# Redesigning a nanobody against an HTH cro/C1-type domain protein, step by step

The target is an HTH cro/C1-type domain-containing protein from an unclassified Tsarbombavirus.

Target sequence: MTNKKTTKSTATPKRMKKYRMDKGFTIYTLAERLGVDESSVCNWENGQKYPRRGNLMALEDTLGVSYRELFEDLTPEEMREIDNRRYKREQA

Starting nanobody, numbered sequentially along the chain: QVQLQESGGGLVQAGGSLRLSCAVSGSSISSYAMDWYRQAPGKQRELVASLRPGFLPDYADSVKGRFTITRDNAKNTVYLQMNSLKPEDTAVYYCHAIDLSLSGGSDGDNYWGQGTQVTVSS

A model of the two together, with the target as the first chain:
Amino acid sequence: MTNKKTTKSTATPKRMKKYRMDKGFTIYTLAERLGVDESSVCNWENGQKYPRRGNLMALEDTLGVSYRELFEDLTPEEMREIDNRRYKREQA
Amino acid sequence: QVQLQESGGGLVQAGGSLRLSCAVSGSSISSYAMDWYRQAPGKQRELVASLRPGFLPDYADSVKGRFTITRDNAKNTVYLQMNSLKPEDTAVYYCHAIDLSLSGGSDGDNYWGQGTQVTVSS
Repeated sequence: MTNKKTTKSTATPKRMKKYRMDKGFTIYTLAERLGVDESSVCNWENGQKYPRRGNLMALEDTLGVSYRELFEDLTPEEMREIDNRRYKREQA
Repeated sequence: QVQLQESGGGLVQAGGSLRLSCAVSGSSISSYAMDWYRQAPGKQRELVASLRPGFLPDYADSVKGRFTITRDNAKNTVYLQMNSLKPEDTAVYYCHAIDLSLSGGSDGDNYWGQGTQVTVSS
């Protein structure tokens, strides 16, 4: 791939998803807690968009982790672990 | 159209220093979160430094004490000063910006530069 000049990069899944799941929130219950649309939470978790200042601070307070930690990319191992938890739950 | 251009990468010996620059055009950075990411071959991308308006800089443990992020709003530029460089710092370094202004909706647009290569030889 040639990357001559670009101001945008591909969106990638963010560790926010792991931290949300660790706290027991669904996308819906986190969105409700923050007073935002579910699509905003989804977009933040997929790295397509980022919360503005007020929502970012609320997100940090709610999940107990910093901006830098929230927006690290999920590792492939973490993504597989998350998918495996969903698969086991669906089999049960 | 907001654009980010990194510069200042290159080859440096272990123990050396390098300063990266990220020049931003198309918007003032005064209300933006400014980040530096890096990605080494075969490794996952890492968020190494972040600077938000009104907050102290935040650093990954792997670079804390060695790297310093600063901004110059008059030049619309963000810097990453990298001291005591190690071979494991070898990576492409990317500038990333997020509009944190209070105006608009719930989400801010974000922008990436195309990266600058840093190579640290032993």

All structures and binding outcomes below are computed by models; none has been measured.

1. Q: Evaluate the effect of G108Y, in CDR3, on the predicted affinity of the nanobody for the target.
A: Affinity is predicted to decrease, so the starting design remains the running best. G108 sits against the target's Y50, the two joined backbone to backbone by an H-bond. With Y108 the model can't place the complex reliably. Glycine has no side chain, so tyrosine's bulk is probably hard to fit here.

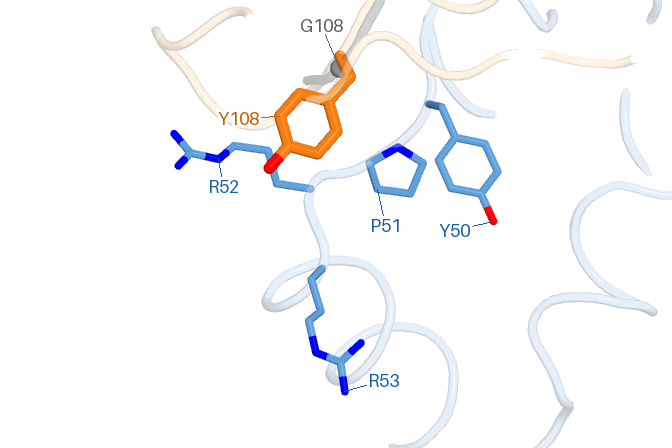
G108Y, with the old side chain in gray, the new one in orange and target residues Y50, P51, R52 and R53 in blue. Dashes in these pictures mark polar contacts in a single prediction; the text counts only contacts that most of the models share.

2. Q: I'm worried R52Y, in CDR2, might wreck binding. Should I be?
A: No, the model expects it to improve binding, and Y52 enters the running best. The binder's R52 forms a salt bridge with target E60 and lies against L56 and Y67. Y52 gives up the salt bridge, keeps both neighbors, and adds a side-chain H-bond to the backbone of P51. Nearby, F55 now reaches L56, and L100's backbone H-bonds to the target's own R52, though I98 loses touch with Y67. A side chain both aromatic and polar seems to suit this mixed surface better than a charge.

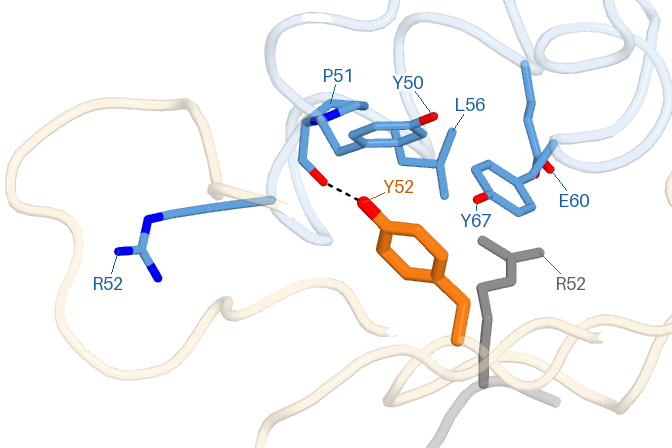
R52Y beside target residues Y50, P51, R52, L56, E60 and Y67.

3. Q: Briefly: I98V, in CDR3, and predicted binding?
A: Impairs it, by the model's estimate, so I98 stays. Both side chains rest against the target's Y50. Valine is one carbon shorter, which may leave that contact less well filled. Other contacts go too: Q44 with T75, F55 with M57, and the L100 backbone H-bond to target R52. The contacts can't say which loss matters most.

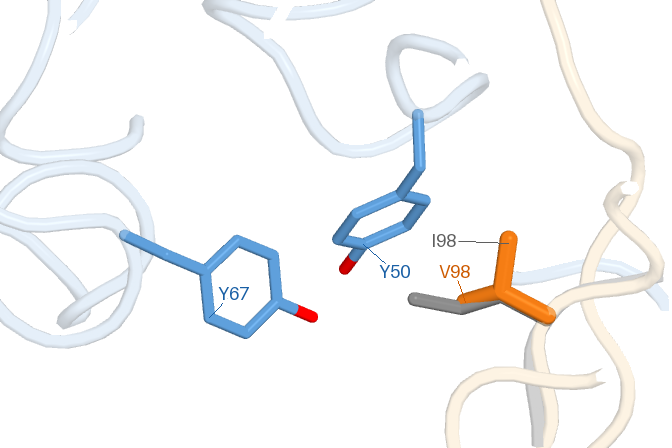
I98V facing target residues Y50 and Y67.

4. Q: Would the nanobody bind better or worse after G54W, in CDR2?
A: Worse, according to the prediction, and the running best keeps G54. This glycine only grazes the target's R53, so there is little contact to lose. With W54, though, the model no longer settles on a trustworthy arrangement. The likeliest reason is size: tryptophan is the largest side chain, replacing none at all.

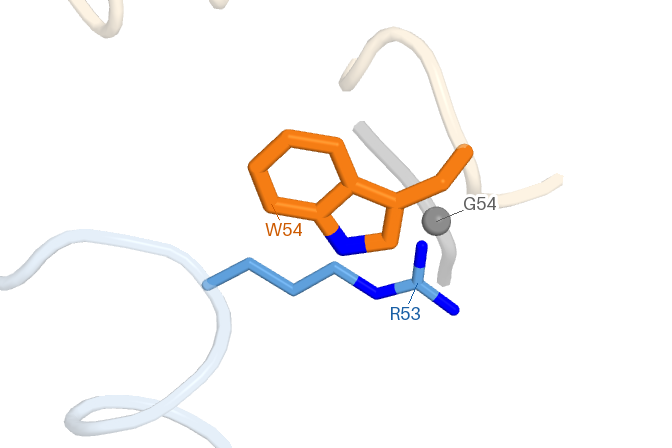
G54W near target residue R53.

5. Q: Classify the effect of S103L, in CDR3, on binding to the target as increased, decreased, or unchanged.
A: Decreased, the model predicts, so S103 stays. The serine makes only slight contact with the target's R52, and L103 makes no lasting contact at all. Elsewhere, Q44 loses its contact with T75. These are small changes, and they don't really explain the result; a greasy side chain with nothing to rest on may simply be a poor trade for a polar one.

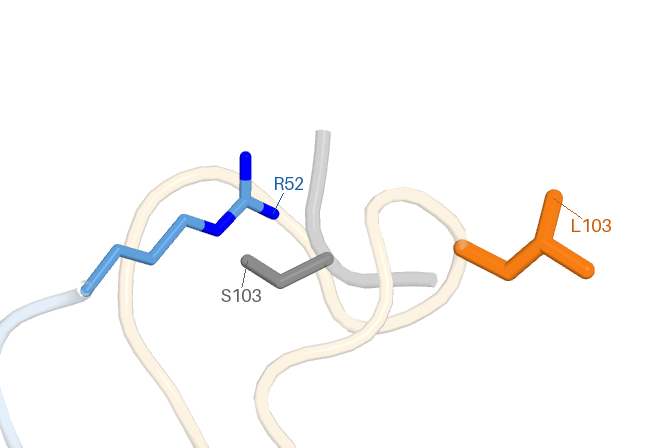
S103L near target residue R52.

6. Q: Evaluate the effect of D35G, in CDR1, on the predicted affinity of the nanobody for the target.
A: No discernible effect is predicted, and the running best keeps D35. The aspartate H-bonds to the target's Y67 and rests against it; G35 does neither. Yet other contacts appear: the backbones of L47 and S50 H-bond to R68 and Y67, and F55 reaches Y67. The L100 backbone H-bond to target R52 is lost. The gains perhaps offset the losses.

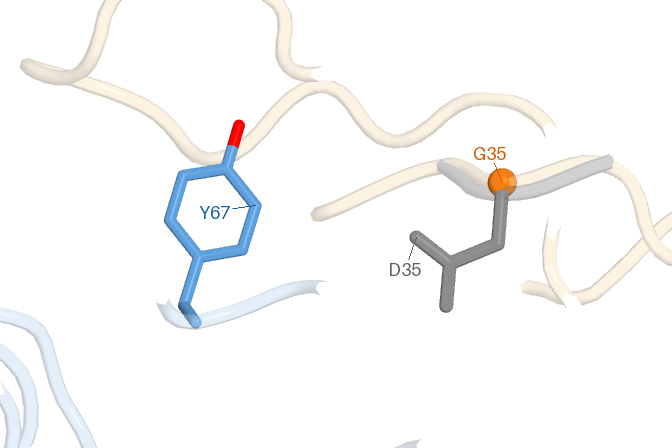
D35G near target residue Y67.

7. Q: I'm worried G108Y might wreck binding now that Y52 is in place. Should I be?
A: Yes, binding is predicted to be far worse, and G108 stays. The glycine still shares its backbone-to-backbone H-bond with the target's Y50, and again the model finds no dependable placement for Y108. The Y52 background doesn't rescue the mutation, which fits the idea that there is little room for a large side chain here.

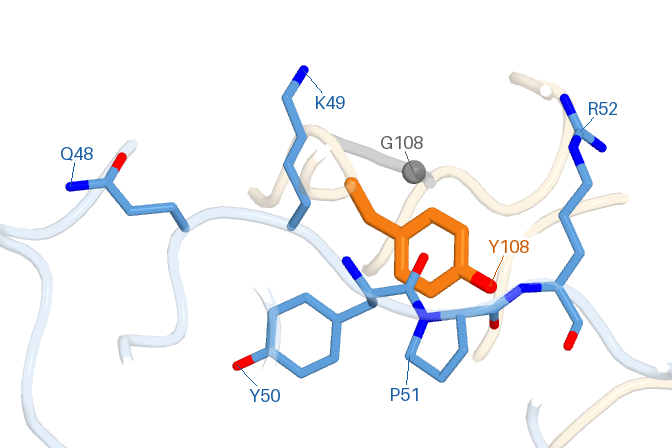
G108Y laid onto the earlier design's pose, with target residues Q48, K49, Y50, P51 and R52.

8. Q: Briefly: F55W, in CDR2, and predicted binding?
A: Impairs it, the model suggests, so F55 stays. The phenylalanine nestles among the target's R53, L56, M57 and E60. Tryptophan is aromatic too, but the complex is no longer modelled with confidence. Since aromaticity is kept, the larger ring system is the likelier problem.

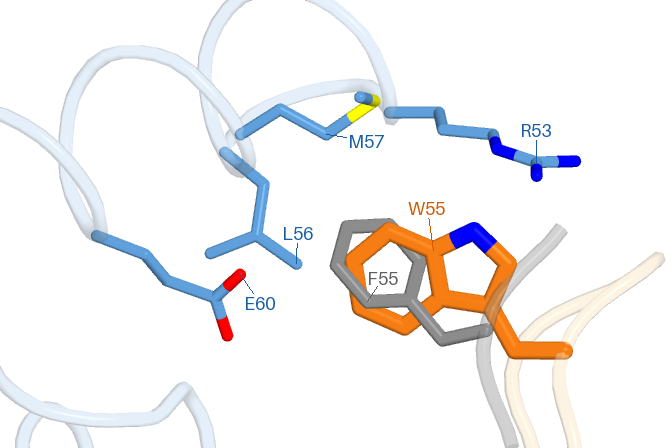
F55W among target residues R53, L56, M57 and E60.

9. Q: Would the nanobody bind better or worse after Y52V, in CDR2?
A: Far worse, by prediction, and Y52 stays. The tyrosine H-bonds to the backbone of the target's P51 and lies against L56 and Y67. Valine has neither a ring nor a polar group, so it can't replace that H-bond and offers much less surface. The model gives no reliable pose for V52.

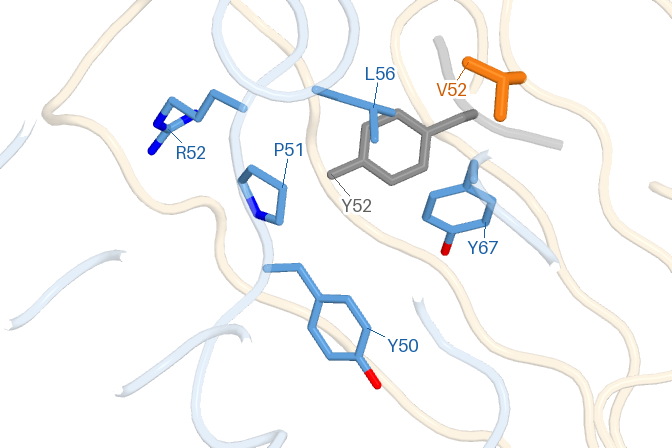
Y52V beside target residues Y50, P51, R52, L56 and Y67.

10. Q: Classify the effect of D35I, in CDR1, on binding to the target as increased, decreased, or unchanged.
A: Decreased, and by a large margin in the prediction, so D35 stays. The aspartate's H-bond to the target's Y67 would go, but D35G gives that up too and holds level. The added greasy bulk of isoleucine is therefore the better suspect. The model can't position this variant with any certainty.

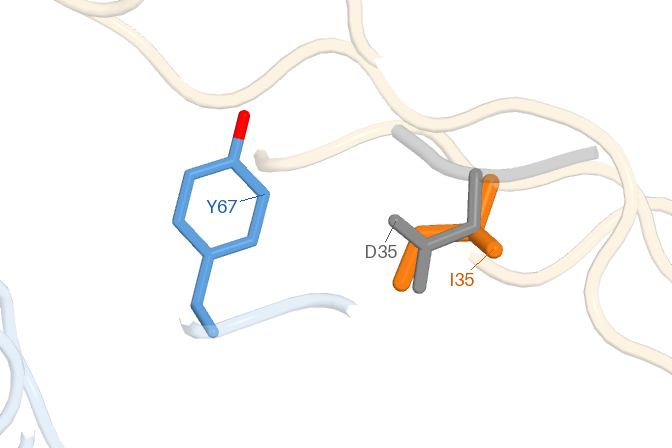
D35I near target residue Y67.

11. Q: Evaluate the effect of Y52I, in CDR2, on the predicted affinity of the nanobody for the target.
A: Affinity is predicted to decrease greatly, and the running best keeps Y52. Isoleucine is larger than valine but, like it, has no ring and no group to H-bond with the backbone of the target's P51. Once more the modelled pose is unreliable. Greasiness alone doesn't appear to be enough beside L56 and Y67.

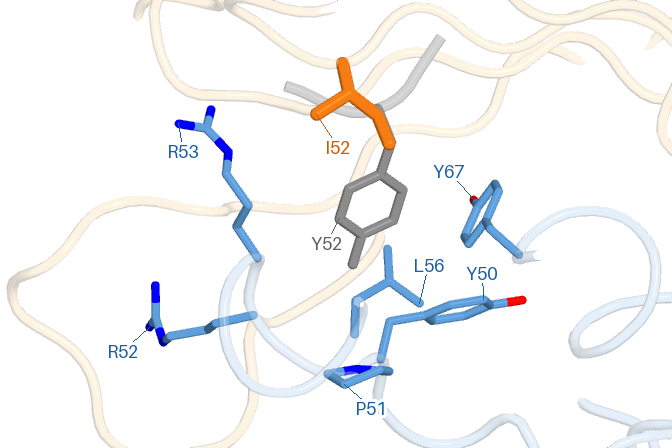
Y52I beside target residues Y50, P51, R52, R53, L56 and Y67.

12. Q: I'm worried I98Y, in CDR3, might wreck binding. Should I be?
A: Yes, the model expects much worse binding, so I98 stays. The isoleucine rests against the target's Y50, and a second tyrosine might seem a natural partner for it. Instead, the prediction loses its confident placement. With the smaller valine also worse, isoleucine's size seems to suit this spot.

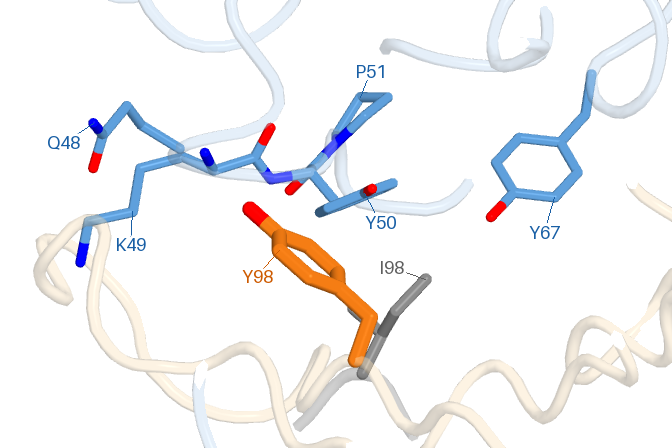
I98Y laid onto the earlier design's pose, with target residues Q48, K49, Y50, P51 and Y67.

13. Q: Briefly: D35L, in CDR1, and predicted binding?
A: Impairs it severely, according to the model, and D35 stays. Leucine, like isoleucine, puts a bulky greasy group where aspartate meets the target's Y67, and it too leaves the complex without a credible pose. Removing the side chain is tolerated; swapping it for a large nonpolar one apparently isn't.

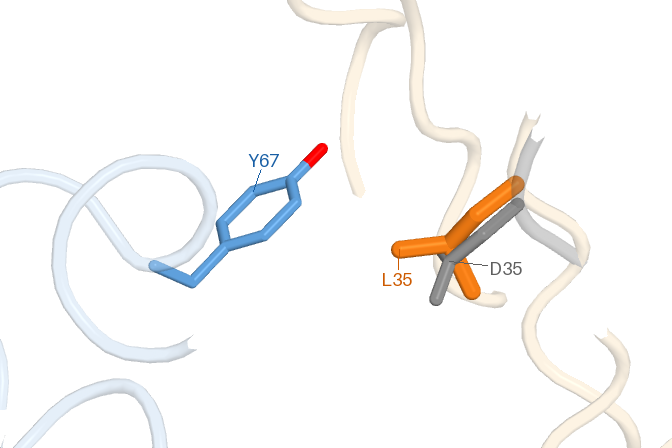
D35L near target residue Y67.

14. Q: Would the nanobody bind better or worse after N110P, in CDR3?
A: Better, the model predicts, and P110 joins Y52 in the running best. N110 lies against the target's Y50; P110 does as well, and also touches Q48. Nearby, D107 gains contact with Y50. Proline's stiff, nonpolar ring may help this stretch of loop hold its place against the tyrosine.

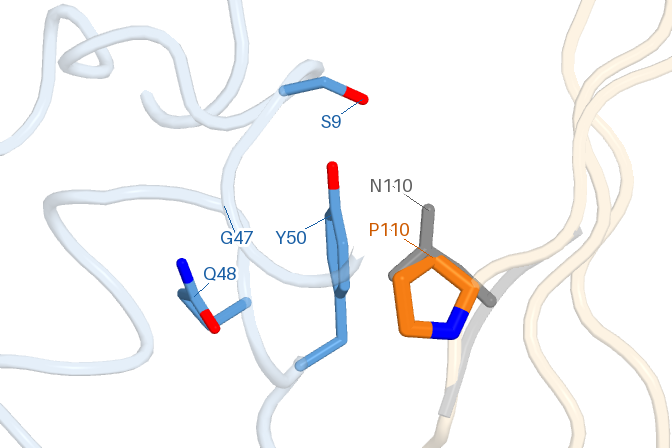
N110P near target residues S9, G47, Q48 and Y50.

15. Q: Classify the effect of S50T, in CDR2, on binding to the target as increased, decreased, or unchanged.
A: Increased, by prediction, so T50 is carried forward with Y52 and P110. S50 touches the target's Y67, while T50 touches both Y67 and R68. Threonine keeps serine's hydroxyl and adds a methyl group, which plausibly supplies the extra contact. W112 also meets T10, while D58 loses an H-bond to S66.

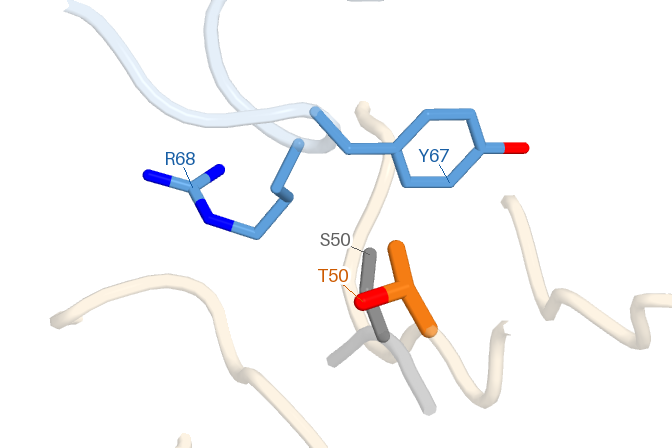
S50T beside target residues Y67 and R68.

16. Q: Evaluate the effect of S101F, in CDR3, on the predicted affinity of the nanobody for the target.
A: Affinity is predicted to fall sharply, and S101 stays. Neither side chain holds any lasting contact with the target. Elsewhere, Q44 gains an H-bond to the backbone of D73, and L47 loses its backbone H-bond to R68. That modest exchange doesn't explain so large a drop.

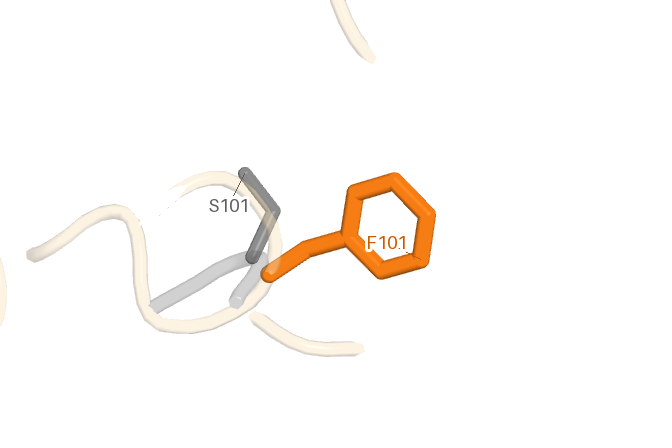
S101F, with no target residue close enough to be drawn.

17. Q: I'm worried G108Y might wreck binding with T50, Y52 and P110 all present. Should I be?
A: Yes, much worse binding is predicted, and G108 stays. The glycine's backbone-to-backbone H-bond with the target's Y50 is still there to be disturbed, and Y108 again has no pose worth trusting. Tyrosine's size remains the simplest explanation on this third background.

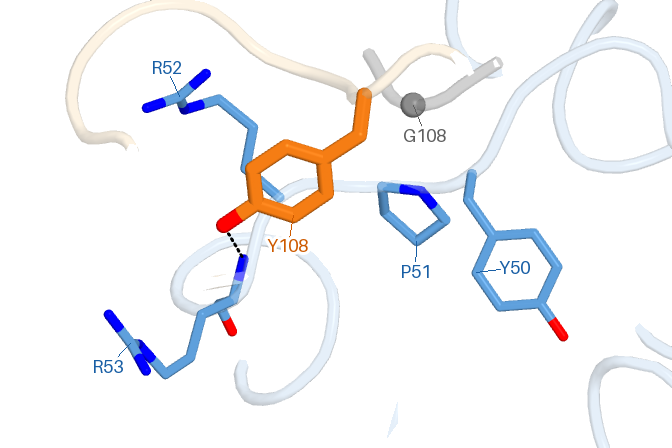
G108Y near target residues Y50, P51, R52 and R53 in the updated design.

18. Q: Briefly: L102I, in CDR3, and predicted binding?
A: No real effect, the model says, and the running best keeps L102. The leucine's backbone H-bonds to the target's R52, and I102 loses that link. W112 also leaves T10, and L47 drops its backbone H-bond to R68, while Q44 gains an H-bond to the backbone of D73. Isoleucine is similar in size and greasiness, which may be why little changes overall.

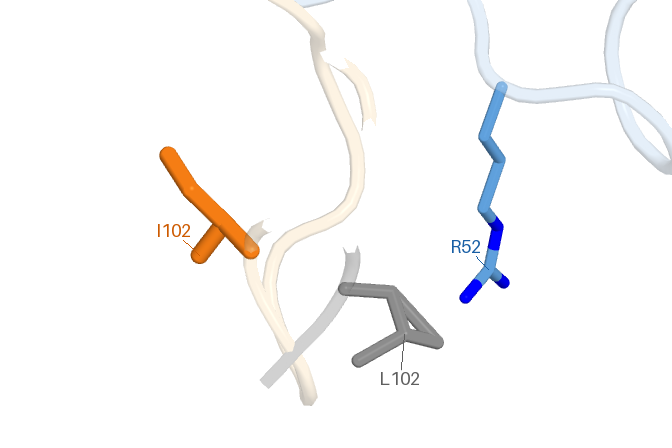
L102I near target residue R52.

19. Q: Would the nanobody bind better or worse after L102F, in CDR3?
A: Worse, in the model's view, so L102 stays. F102 also loses the backbone H-bond to the target's R52, keeping only a faint contact, and the same exchange between Q44 and L47 appears. Because L102I shares those changes yet holds level, they can't account for the drop. Phenylalanine's larger ring is a possible cause.

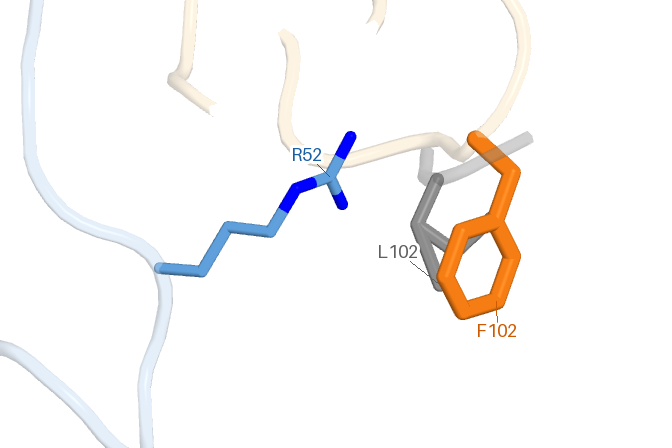
L102F near target residue R52.

The overall best is the starting nanobody with S50T/R52Y/N110P, predicted to bind far better than the start.

Final nanobody: QVQLQESGGGLVQAGGSLRLSCAVSGSSISSYAMDWYRQAPGKQRELVATLYPGFLPDYADSVKGRFTITRDNAKNTVYLQMNSLKPEDTAVYYCHAIDLSLSGGSDGDPYWGQGTQVTVSS

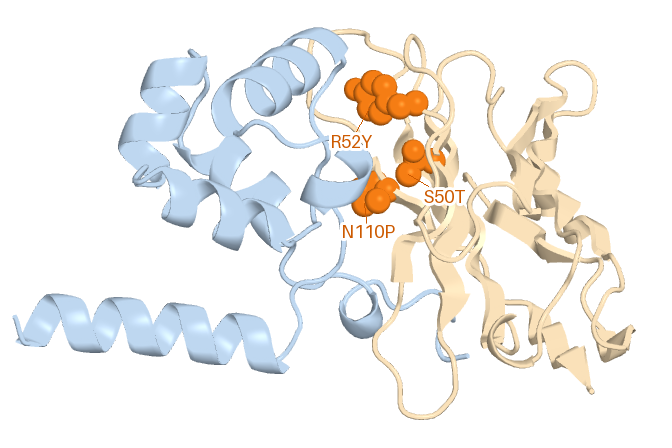
The whole final complex, with the target in pale blue, the binder in pale orange and the side chains of S50T, R52Y and N110P as orange spheres.

What does this target want from a binder? The predictions favor a CDR2 that covers the target's L56 and Y67 with the right aromatics. Position 52 wants a ring that can also H-bond: tyrosine beats arginine, and valine and isoleucine fall far behind. Position 55 favors phenylalanine over the bulkier tryptophan. At position 50, threonine's small extra methyl helps beside Y67 and R68.

In CDR3, the target's Y50 is the center of attention. Position 98 favors isoleucine, with valine too small and tyrosine apparently too large. Position 110 favors proline over asparagine. Position 108 should stay glycine, since tyrosine is predicted to hurt on all three backgrounds tried.

Some positions mostly call for restraint. Position 35 accepts aspartate or glycine but not isoleucine or leucine. Position 102 accepts leucine or isoleucine but not phenylalanine. Large side chains are also best avoided at positions 54, 101 and 103, although each rests on a single mutation and the contacts explain little at 101 and 103.

Charge matching is worth preserving too. In the final model, D58 pairs with the target's R68, D109 with K49, and R45 with D73. No step mutates these three, so their importance is an inference from the modelled contacts. The loss of the R52 salt bridge to E60 in a better-ranked design is a reminder that not every charge pair is worth keeping.